# Side-chain changes in a minibinder against pyridoxamine 5'-phosphate oxidase

The target was pyridoxamine 5'-phosphate oxidase from Actinomycetes.

Target sequence: MTGTGPAPASPPGTRMVALDRQESLRLLAGVPMGRVGLTQEALPVIRPANHLVTAEGDIIIRTHAGAALLSSATQSAVVVYEADRIDEAAHTGWSVMVTGRASRVTDPRLLSRYDAALTPWVSRDMEYVVRIPSEPVTGYRLER

Starting binder sequence: SEKLEEKQKKIDKLYIKMITMMVEKFEELDKELEKTEDPEERREIIKKYEEKFQKAKAKIFKKMLKVRNQ

Modelled complex:
Amino acid sequence: MTGTGPAPASPPGTRMVALDRQESLRLLAGVPMGRVGLTQEALPVIRPANHLVTAEGDIIIRTHAGAALLSSATQSAVVVYEADRIDEAAHTGWSVMVTGRASRVTDPRLLSRYDAALTPWVSRDMEYVVRIPSEPVTGYRLER
Amino acid sequence: SEKLEEKQKKIDKLYIKMITMMVEKFEELDKELEKTEDPEERREIIKKYEEKFQKAKAKIFKKMLKVRNQ
């Protein structure tokens, strides 16, 4: 009877409405940038990234992430990818998060296609194109 | 300003906590999926974990919103 109640409702003035998978991926596809998080040698690391969402629902990123992201892509590590758009004054917006096992894209035809579609960054450093499957995906919309 | 910097540090710590928690839950999901090749069972496991991810994210995100509104 006790200790098993539902999670508390959102505070007055802000409501979080859960998004389904399709709407979450649509919102994610509508912005060009997010942030990738991972654990490197027991320490969490957060890096910005440009992304695209494929028709199959995969998240494709390229970033100047340091050795942490490159190591994760090489070793197929679990990453978190998040994007949001929050209007704090209006108390509206959304947040979408994908958690998945990242892998390096190595197929030259896919690399050429993804590089053309991603926002270009000028870099002489080695970069990797990384694929993150979007199952699971979670999302919320903020309402007044 | 110094107050805005403190808010951002609190937000960053909550985001880091969320990353750690989501990675741990994904590893649990991965282990559960290894137990079966039945597509129907796999869909049920994924659905169960999506609910767990959603609840965990909601808890941390509410804390982030409270920090932002201070």
């Amino acid at each position: 009877m006790t200790g098993t109640g539902p999670a508390p409702a959102s505070p007055p003035g802000t409501r979080m409405v859960a998004l389904d998978r399709q709407e979450s991926l649509r919102l994610l596809a509508g912005v060009p940038m997010g942030r990738v998080g991972l654990t490197q040698e027991a320490l969490p690391v957060i890096r910005p990234a440009n992304h695209l969402v494929t028709a199959e629902g995969d998240i494709i990123i390229r970033t100047h992430a340091g050795a942490a992201l490159l190591s994760s892509a090489t070793q197929s590590a679990v990453v978190v990818y998040e994007a949001d758009r929050i209007d704090e004054a209006a108390h509206t917006g959304w947040s979408v998060m994908v958690t998945g096992r990242a892998s390096r894209v190595t197929d030259p035809r896919l690399l050429s296609r993804y590089d053309a579609a991603l926002t270009p960054w000028v870099s002489r450093d080695m970069e990797y194109v990384v694929r993150i499957p979007s199952e699971p995906v979670t999302g919320y919309r903020l309402e007044r | 300003s110094e107050k805005l910097e403190e808010k951002q540090k609190k937000i960053d710590k909550l985001y880091i906590k969320m990353i750690t928690m989501m990675v741990e839950k994904f590893e649990e999901l991965d282990k559960e999926l290894e137990k079966t090749e039945d597509p129907e069972e796999r869909r049920e496991i994924i659905k169960k974990y999506e609910e767990k991810f959603q609840k965990a994210k909601a808890k941390i995100f509410k804390k982030m919103l409270k920090v932002r509104n201070q």

All structures and effects on binding described here were computed, and none was measured.

## 1. I46K

Binder Ile46, in helix 2, lay against target Glu135. With I46K introduced, the predicted verdict for binding was a large improvement, and the change was kept.

Lys46 made no lasting contact with the target, so direct contacts did not explain the gain. A positive charge may have suited the surroundings better than a hydrophobic group, since target Glu135 also lay near the binder's acidic Glu50.

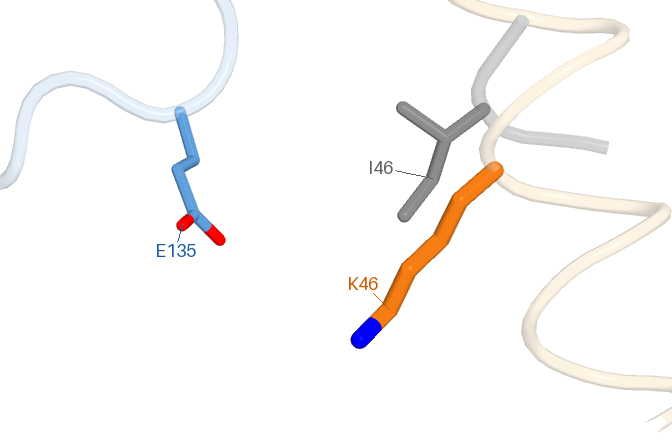
I46K beside target Glu135, with the old side chain in gray, the new one in orange and the target in blue. Throughout, dashed lines are the polar contacts of just the one model drawn; only those that persist from model to model count as bonds in the text.

## 2. I16L+I19V+K66E

In helix 1, binder Ile16 touched target Pro44, and Ile19 touched target Gly37, Leu38 and Ile46. Lys66, in helix 2, had no stable partner. When I16L+I19V+K66E was applied, predicted binding went up, giving a new running best.

Leu16 added target Val45 and Ile46, Val19 added Pro44, and Glu66 remained free. A closer hydrophobic fit along these target strands probably helped, although no change was tested alone.

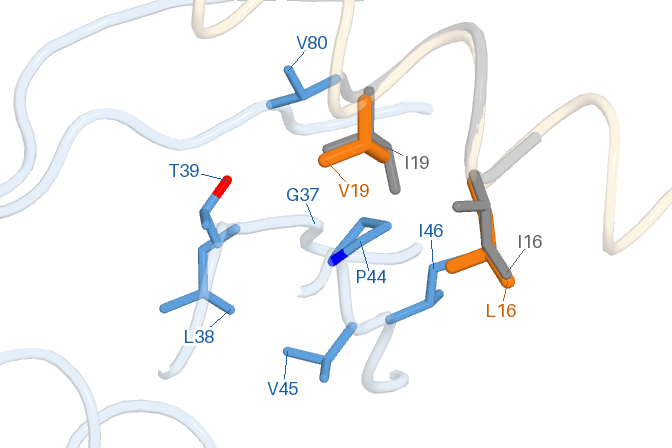
I19V and I16L near target Gly37, Leu38, Pro44, Val45 and Ile46.

## 3. F26I

Binder Phe26, in helix 1, rested on target Val78, Thr99, Gly100 and Pro136. The computed effect of F26I was to weaken binding, and Phe26 stayed.

Ile26 reached only Val78 and Thr99. The shorter, branched side chain apparently could not span the surface that the ring had covered.

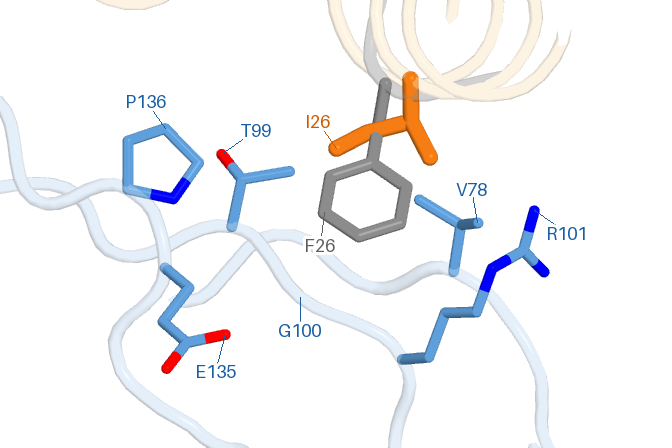
F26I near target Val78, Thr99, Gly100 and Pro136.

## 4. F53N

Binder Phe53, in helix 2, met target Thr99 and Pro136. The F53N binder was predicted to bind far more weakly than the running best and was dropped.

Asn53 only grazed target Pro136 and Thr138. Binder Tyr49 picked up Pro136, but Lys57 lost its packing against target Ser95, and Phe61 lost target Leu142. Exchanging the ring for a small polar amide probably removed a hydrophobic support for much of helix 2.

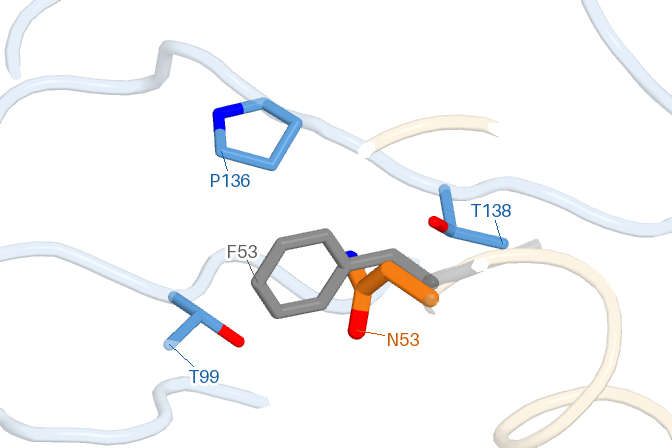
F53N near target Thr99, Pro136 and Thr138.

## 5. L16Q+E50I+F61L

Binder Leu16 touched target Pro44, Val45 and Ile46. In helix 2, Glu50 had no persistent contact, while Phe61 sat among target Met16, Ile86, Ser95, Tyr140 and Leu142. With L16Q+E50I+F61L, the modelled binder held the target less firmly, and the set was discarded.

Ile50 gained target Pro136, but Gln16 lost Val45, Leu61 lost Ile86 and Leu142, and binder Val19 left Pro44. Reduced hydrophobic coverage was a plausible cause, though no single change could be blamed.

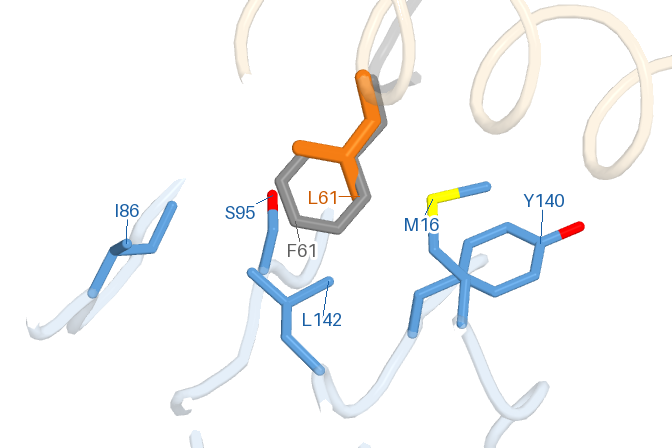
F61L near target Met16, Ile86, Ser95, Tyr140 and Leu142.

## 6. F26W

F26W enlarged the binder ring that covered target Val78, Thr99, Gly100 and Pro136. The predicted verdict was impaired binding, so the running best stood.

Trp26 reached target Arg101 and hydrogen-bonded to the Glu135 backbone, but gave up Pro136. The salt bridge from binder Asp30 to Arg101 also disappeared, suggesting that the bulkier ring displaced more useful interactions than it added.

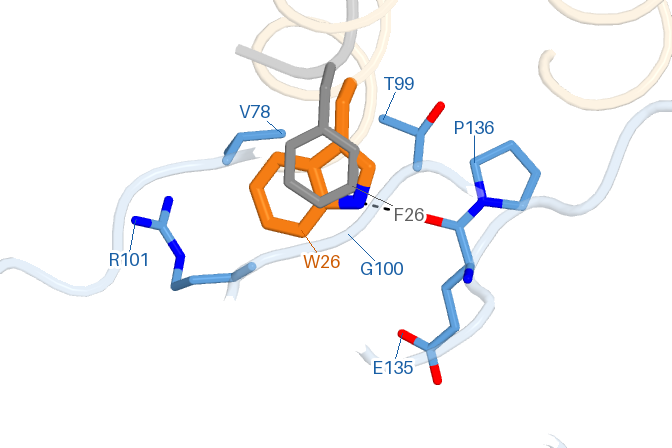
F26W near target Val78, Thr99, Arg101, Glu135 and Pro136.

## 7. L16Y+V19Q+A58I

Binder Leu16 and Val19 together covered target Gly37, Leu38 and Pro44 through Ile46, while Ala58, in helix 2, touched target Tyr140. When L16Y+V19Q+A58I was applied, computed binding went down sharply, and none of the changes was kept.

Tyr16 lost target Val45. Gln19 hydrogen-bonded to the Leu38 backbone but lost Pro44 and Ile46, and Ile58 still met Tyr140. A polar amide may have suited the hydrophobic patch poorly, although added bulk at binder positions 16 or 58 could also have contributed.

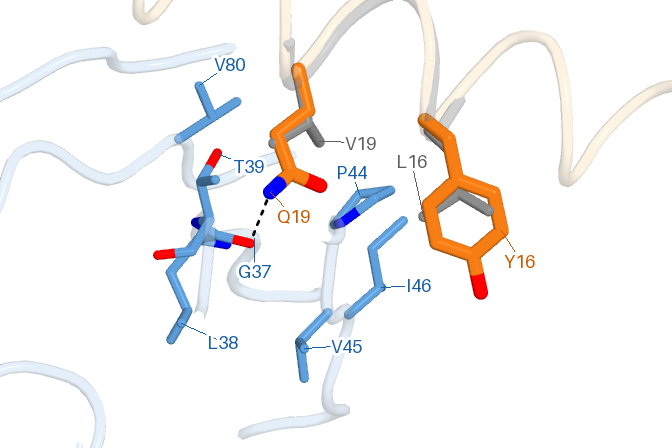
V19Q and L16Y near target Gly37, Leu38, Pro44, Val45 and Ile46.

## 8. F26L+Q54L+F61W

Binder Gln54, in helix 2, lay against target Thr138 and Tyr140 and hydrogen-bonded to the Gly139 backbone. Phe26 covered the patch around target Thr99, and Phe61 the one around Leu142. F26L+Q54L+F61W left predicted binding about as it was and was not adopted.

Leu26 lost target Pro136, and Leu54 lost the Gly139 bond while keeping its other contacts. Trp61 added target Trp94 and Arg141, and binder Phe53 gained Thr138. The gains may have offset the losses, but the effects were not separated.

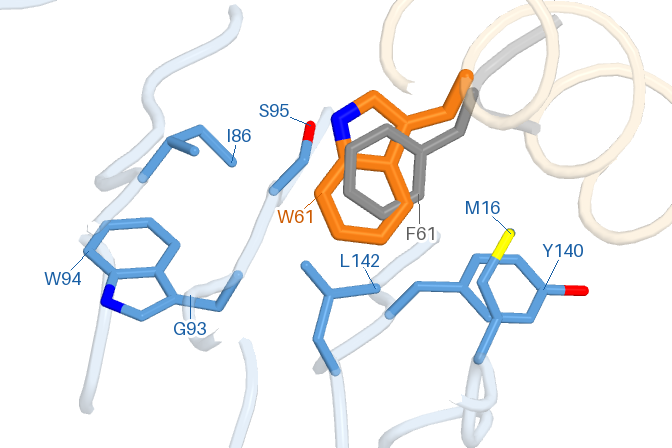
F61W near target Met16, Ile86, Trp94, Ser95, Tyr140 and Leu142.

## 9. T20V

Binder Thr20, in helix 1, only brushed target Pro44. The T20V binder was expected to bind about as strongly as the running best and was not carried forward.

Val20 settled against Pro44. Replacing a hydroxyl with a methyl group at this peripheral site probably buried too little surface to matter.

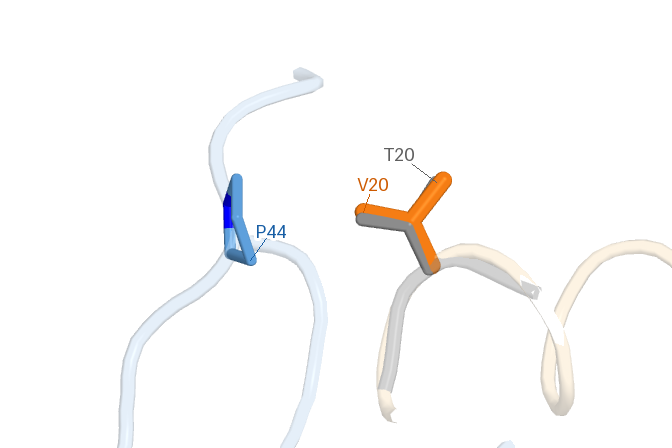
T20V beside target Pro44.

## 10. T20M

T20M placed a longer, flexible side chain where binder Thr20 skimmed target Pro44. With it, the modelled binder held the target about as firmly, and Thr20 remained.

Met20, like valine, engaged only Pro44. The extra length found no further partner, consistent with a tolerant position at the rim of the interface.

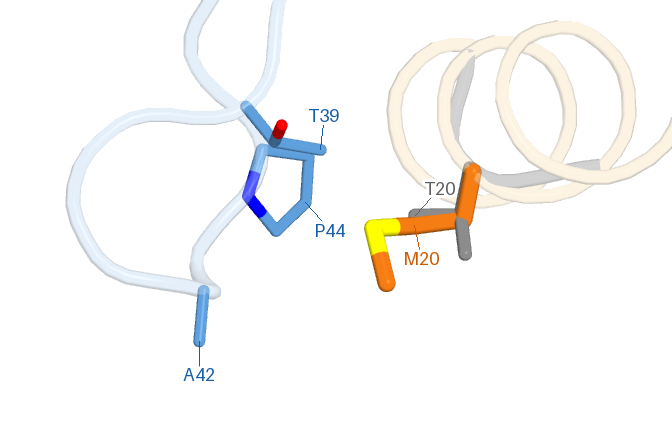
T20M near target Thr39, Ala42 and Pro44.

## 11. Q54V

Binder Gln54 contacted target Thr138 and Tyr140, bonded to the Gly139 backbone, and used its own backbone to hydrogen-bond to Tyr140. With Q54V introduced, the prediction was impaired binding, and the change was rejected.

Val54 kept only the backbone bond to Tyr140. Valine was probably too short to lie along this target strand, as glutamine and the leucine of step 8 had done.

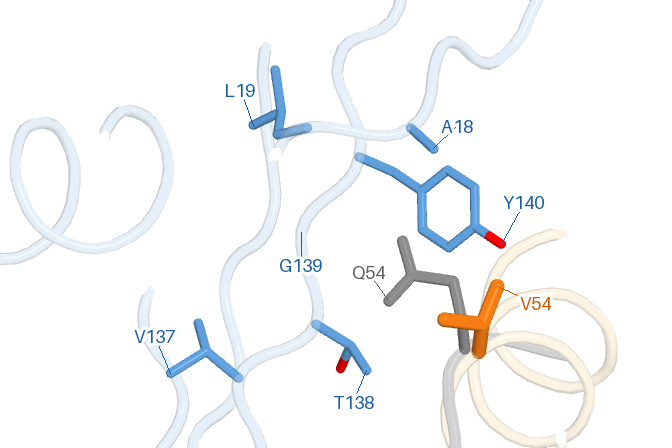
Q54V near target Thr138, Gly139 and Tyr140.

## 12. Y15R

Binder Tyr15, in helix 1, leaned on target Arg35, Ile46 and Glu82. When Y15R was applied, predicted binding went up, and this design became the running best.

Arg15 lost target Ile46 but formed salt bridges with Glu82 and Asp84, while staying against Arg35. Pairing with the acidic side chains apparently outweighed any repulsion from that neighbouring positive charge.

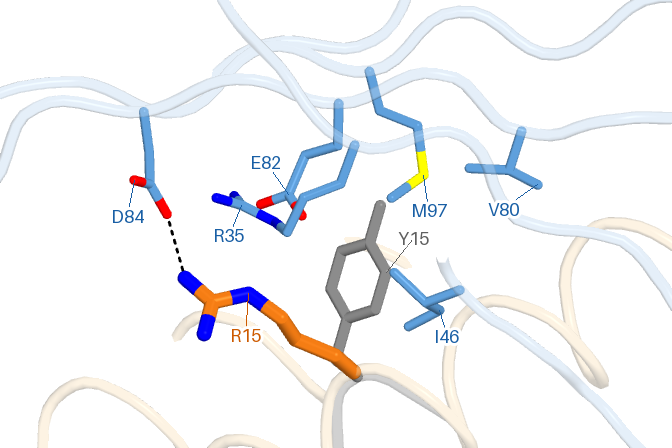
Y15R near target Arg35, Ile46, Glu82 and Asp84.

## 13. L65H

Binder Leu65, late in helix 2, touched target Met16 and Leu142. L65H left computed binding essentially as it was, and Leu65 was retained.

His65 kept Leu142 and traded Met16 for target Thr14. Binder Lys62 took up Met16, and Asn69 hydrogen-bonded to target His91. This end of the helix seemed able to exchange contacts at little cost.

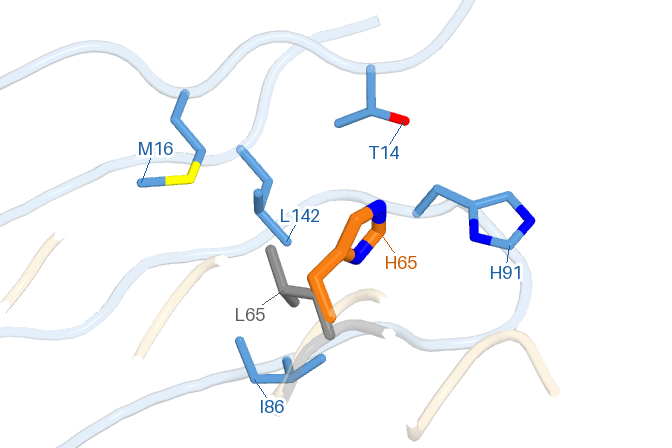
L65H near target Thr14, Met16, His91 and Leu142.

## 14. V23N+F26L+K57M

In helix 1, binder Val23 touched target Val78, and Phe26 stretched from Val78 to Pro136. Lys57, in helix 2, hydrogen-bonded to target Ser95 and lay across Ser95, Val96, Met97, Thr138 and Tyr140. The V23N+F26L+K57M binder was predicted to bind far more weakly than the running best and was set aside.

Asn23 kept Val78 and bonded to target Thr39, Leu26 again lost Pro136, and Met57 added Gly139 but lost the Ser95 bond. Binder Arg68 gained a salt bridge to target Asp84. The lost interactions or the cost of burying an amide could have been responsible, but this step did not distinguish them.

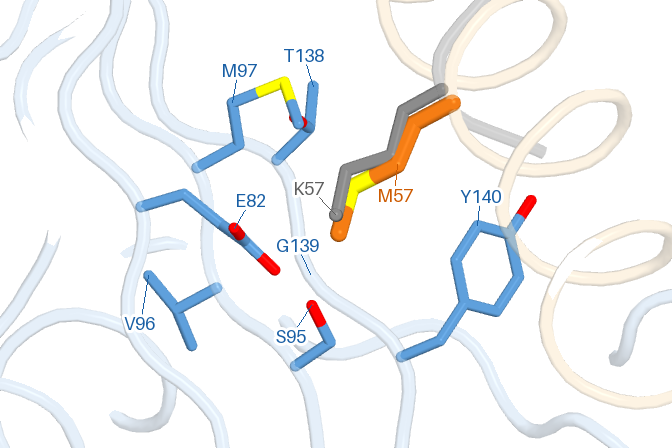
K57M near target Ser95, Val96, Met97, Thr138, Gly139 and Tyr140.

## 15. L16M+E27L+F61R

Binder Leu16 lay along target Pro44 through Ile46, Glu27 in helix 1 grazed target Val78, and Phe61 filled the site lined by target Met16, Ile86, Ser95, Tyr140 and Leu142. With L16M+E27L+F61R, the modelled binder held the target much less firmly, and the running best stood.

The new methionine lost target Val45, and Leu27 made only glancing contacts. Arg61 formed salt bridges with target Glu82 and Asp84 but kept only Met16 of its former partners. Binder Lys57 exchanged some packing for hydrogen bonds to the target backbone, and Leu65 lost target Met16. Vacating the largely hydrophobic site was a likely cost, although F61R was not tested alone.

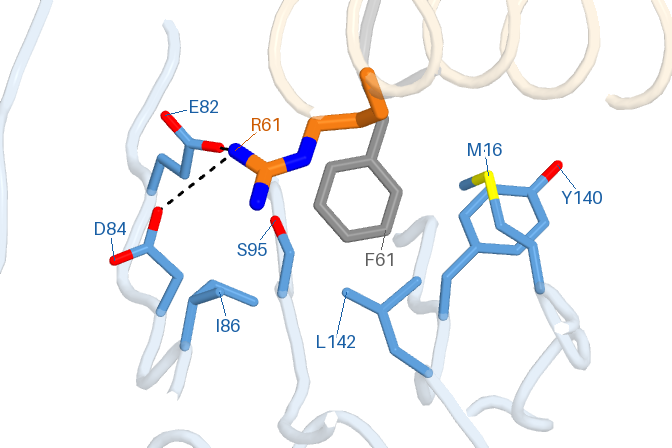
F61R near target Met16, Glu82, Asp84, Ile86, Tyr140 and Leu142.

## 16. M22R

Binder Met22, in helix 1, rested on target Val80 and Met97. With M22R introduced, the predicted verdict for binding was a large impairment, and Met22 was kept.

Arg22 preserved those contacts and hydrogen-bonded to target Thr99 and Thr138, while binder Phe53 lost Thr99. The new bonds probably could not repay burying a charge in the hydrophobic centre and disturbing the neighbouring ring.

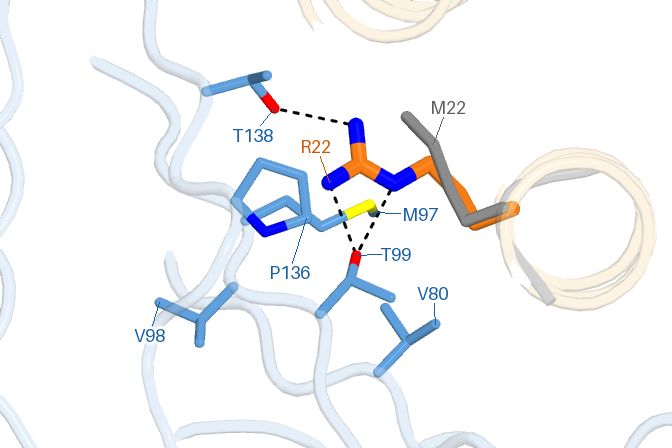
M22R near target Val80, Met97, Thr99 and Thr138.

## The final design and what the target favors

The best design came from step 12 and carried Y15R+I16L+I19V+I46K+K66E. It was predicted to bind far better than the starting binder, and its interface was modelled with confidence.

Final binder sequence: SEKLEEKQKKIDKLRLKMVTMMVEKFEELDKELEKTEDPEERREIKKKYEEKFQKAKAKIFKKMLEVRNQ

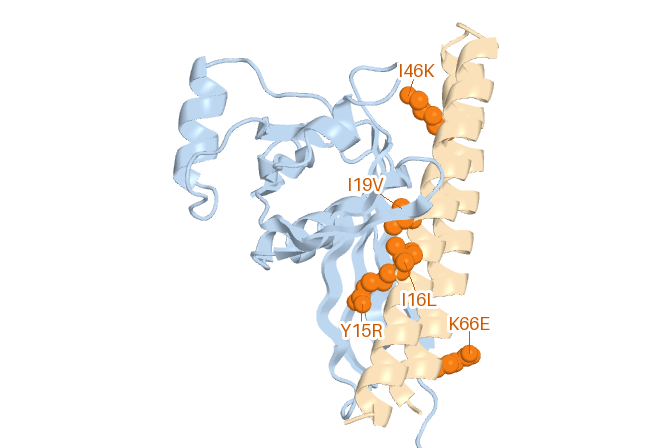
The final complex, with the target in pale blue, the binder in pale orange and the side chains that differ from the start as orange spheres.

The predictions favored a hydrophobic binder face laid across the target's strands. Single changes gave the clearest support for Met22 on target Val80 and Met97, and for Phe26 and Phe53 around target Thr99 and Pro136. Combined changes suggested aliphatic residues at binder positions 16 and 19, facing target Pro44 and Ile46, and an aromatic ring at 61, near target Ile86 and Leu142.

Around this core, the predictions favored binder Arg15 beside target Glu82 and Asp84, lysine over isoleucine at binder position 46, and a side chain at 54 long enough to reach target Thr138 and Tyr140. The links from binder Lys57 to target Ser95 and from Asp30 to target Arg101 appeared worth preserving, though neither was tested in isolation. Binder positions 20 and 65 tolerated the changes tried.

The changes to avoid, as modelled, were a buried charge at binder position 22, a small polar residue at 53, isoleucine or tryptophan at 26, and a short side chain at 54. New hydrogen bonds and salt bridges did not rescue designs that gave up packing in the core.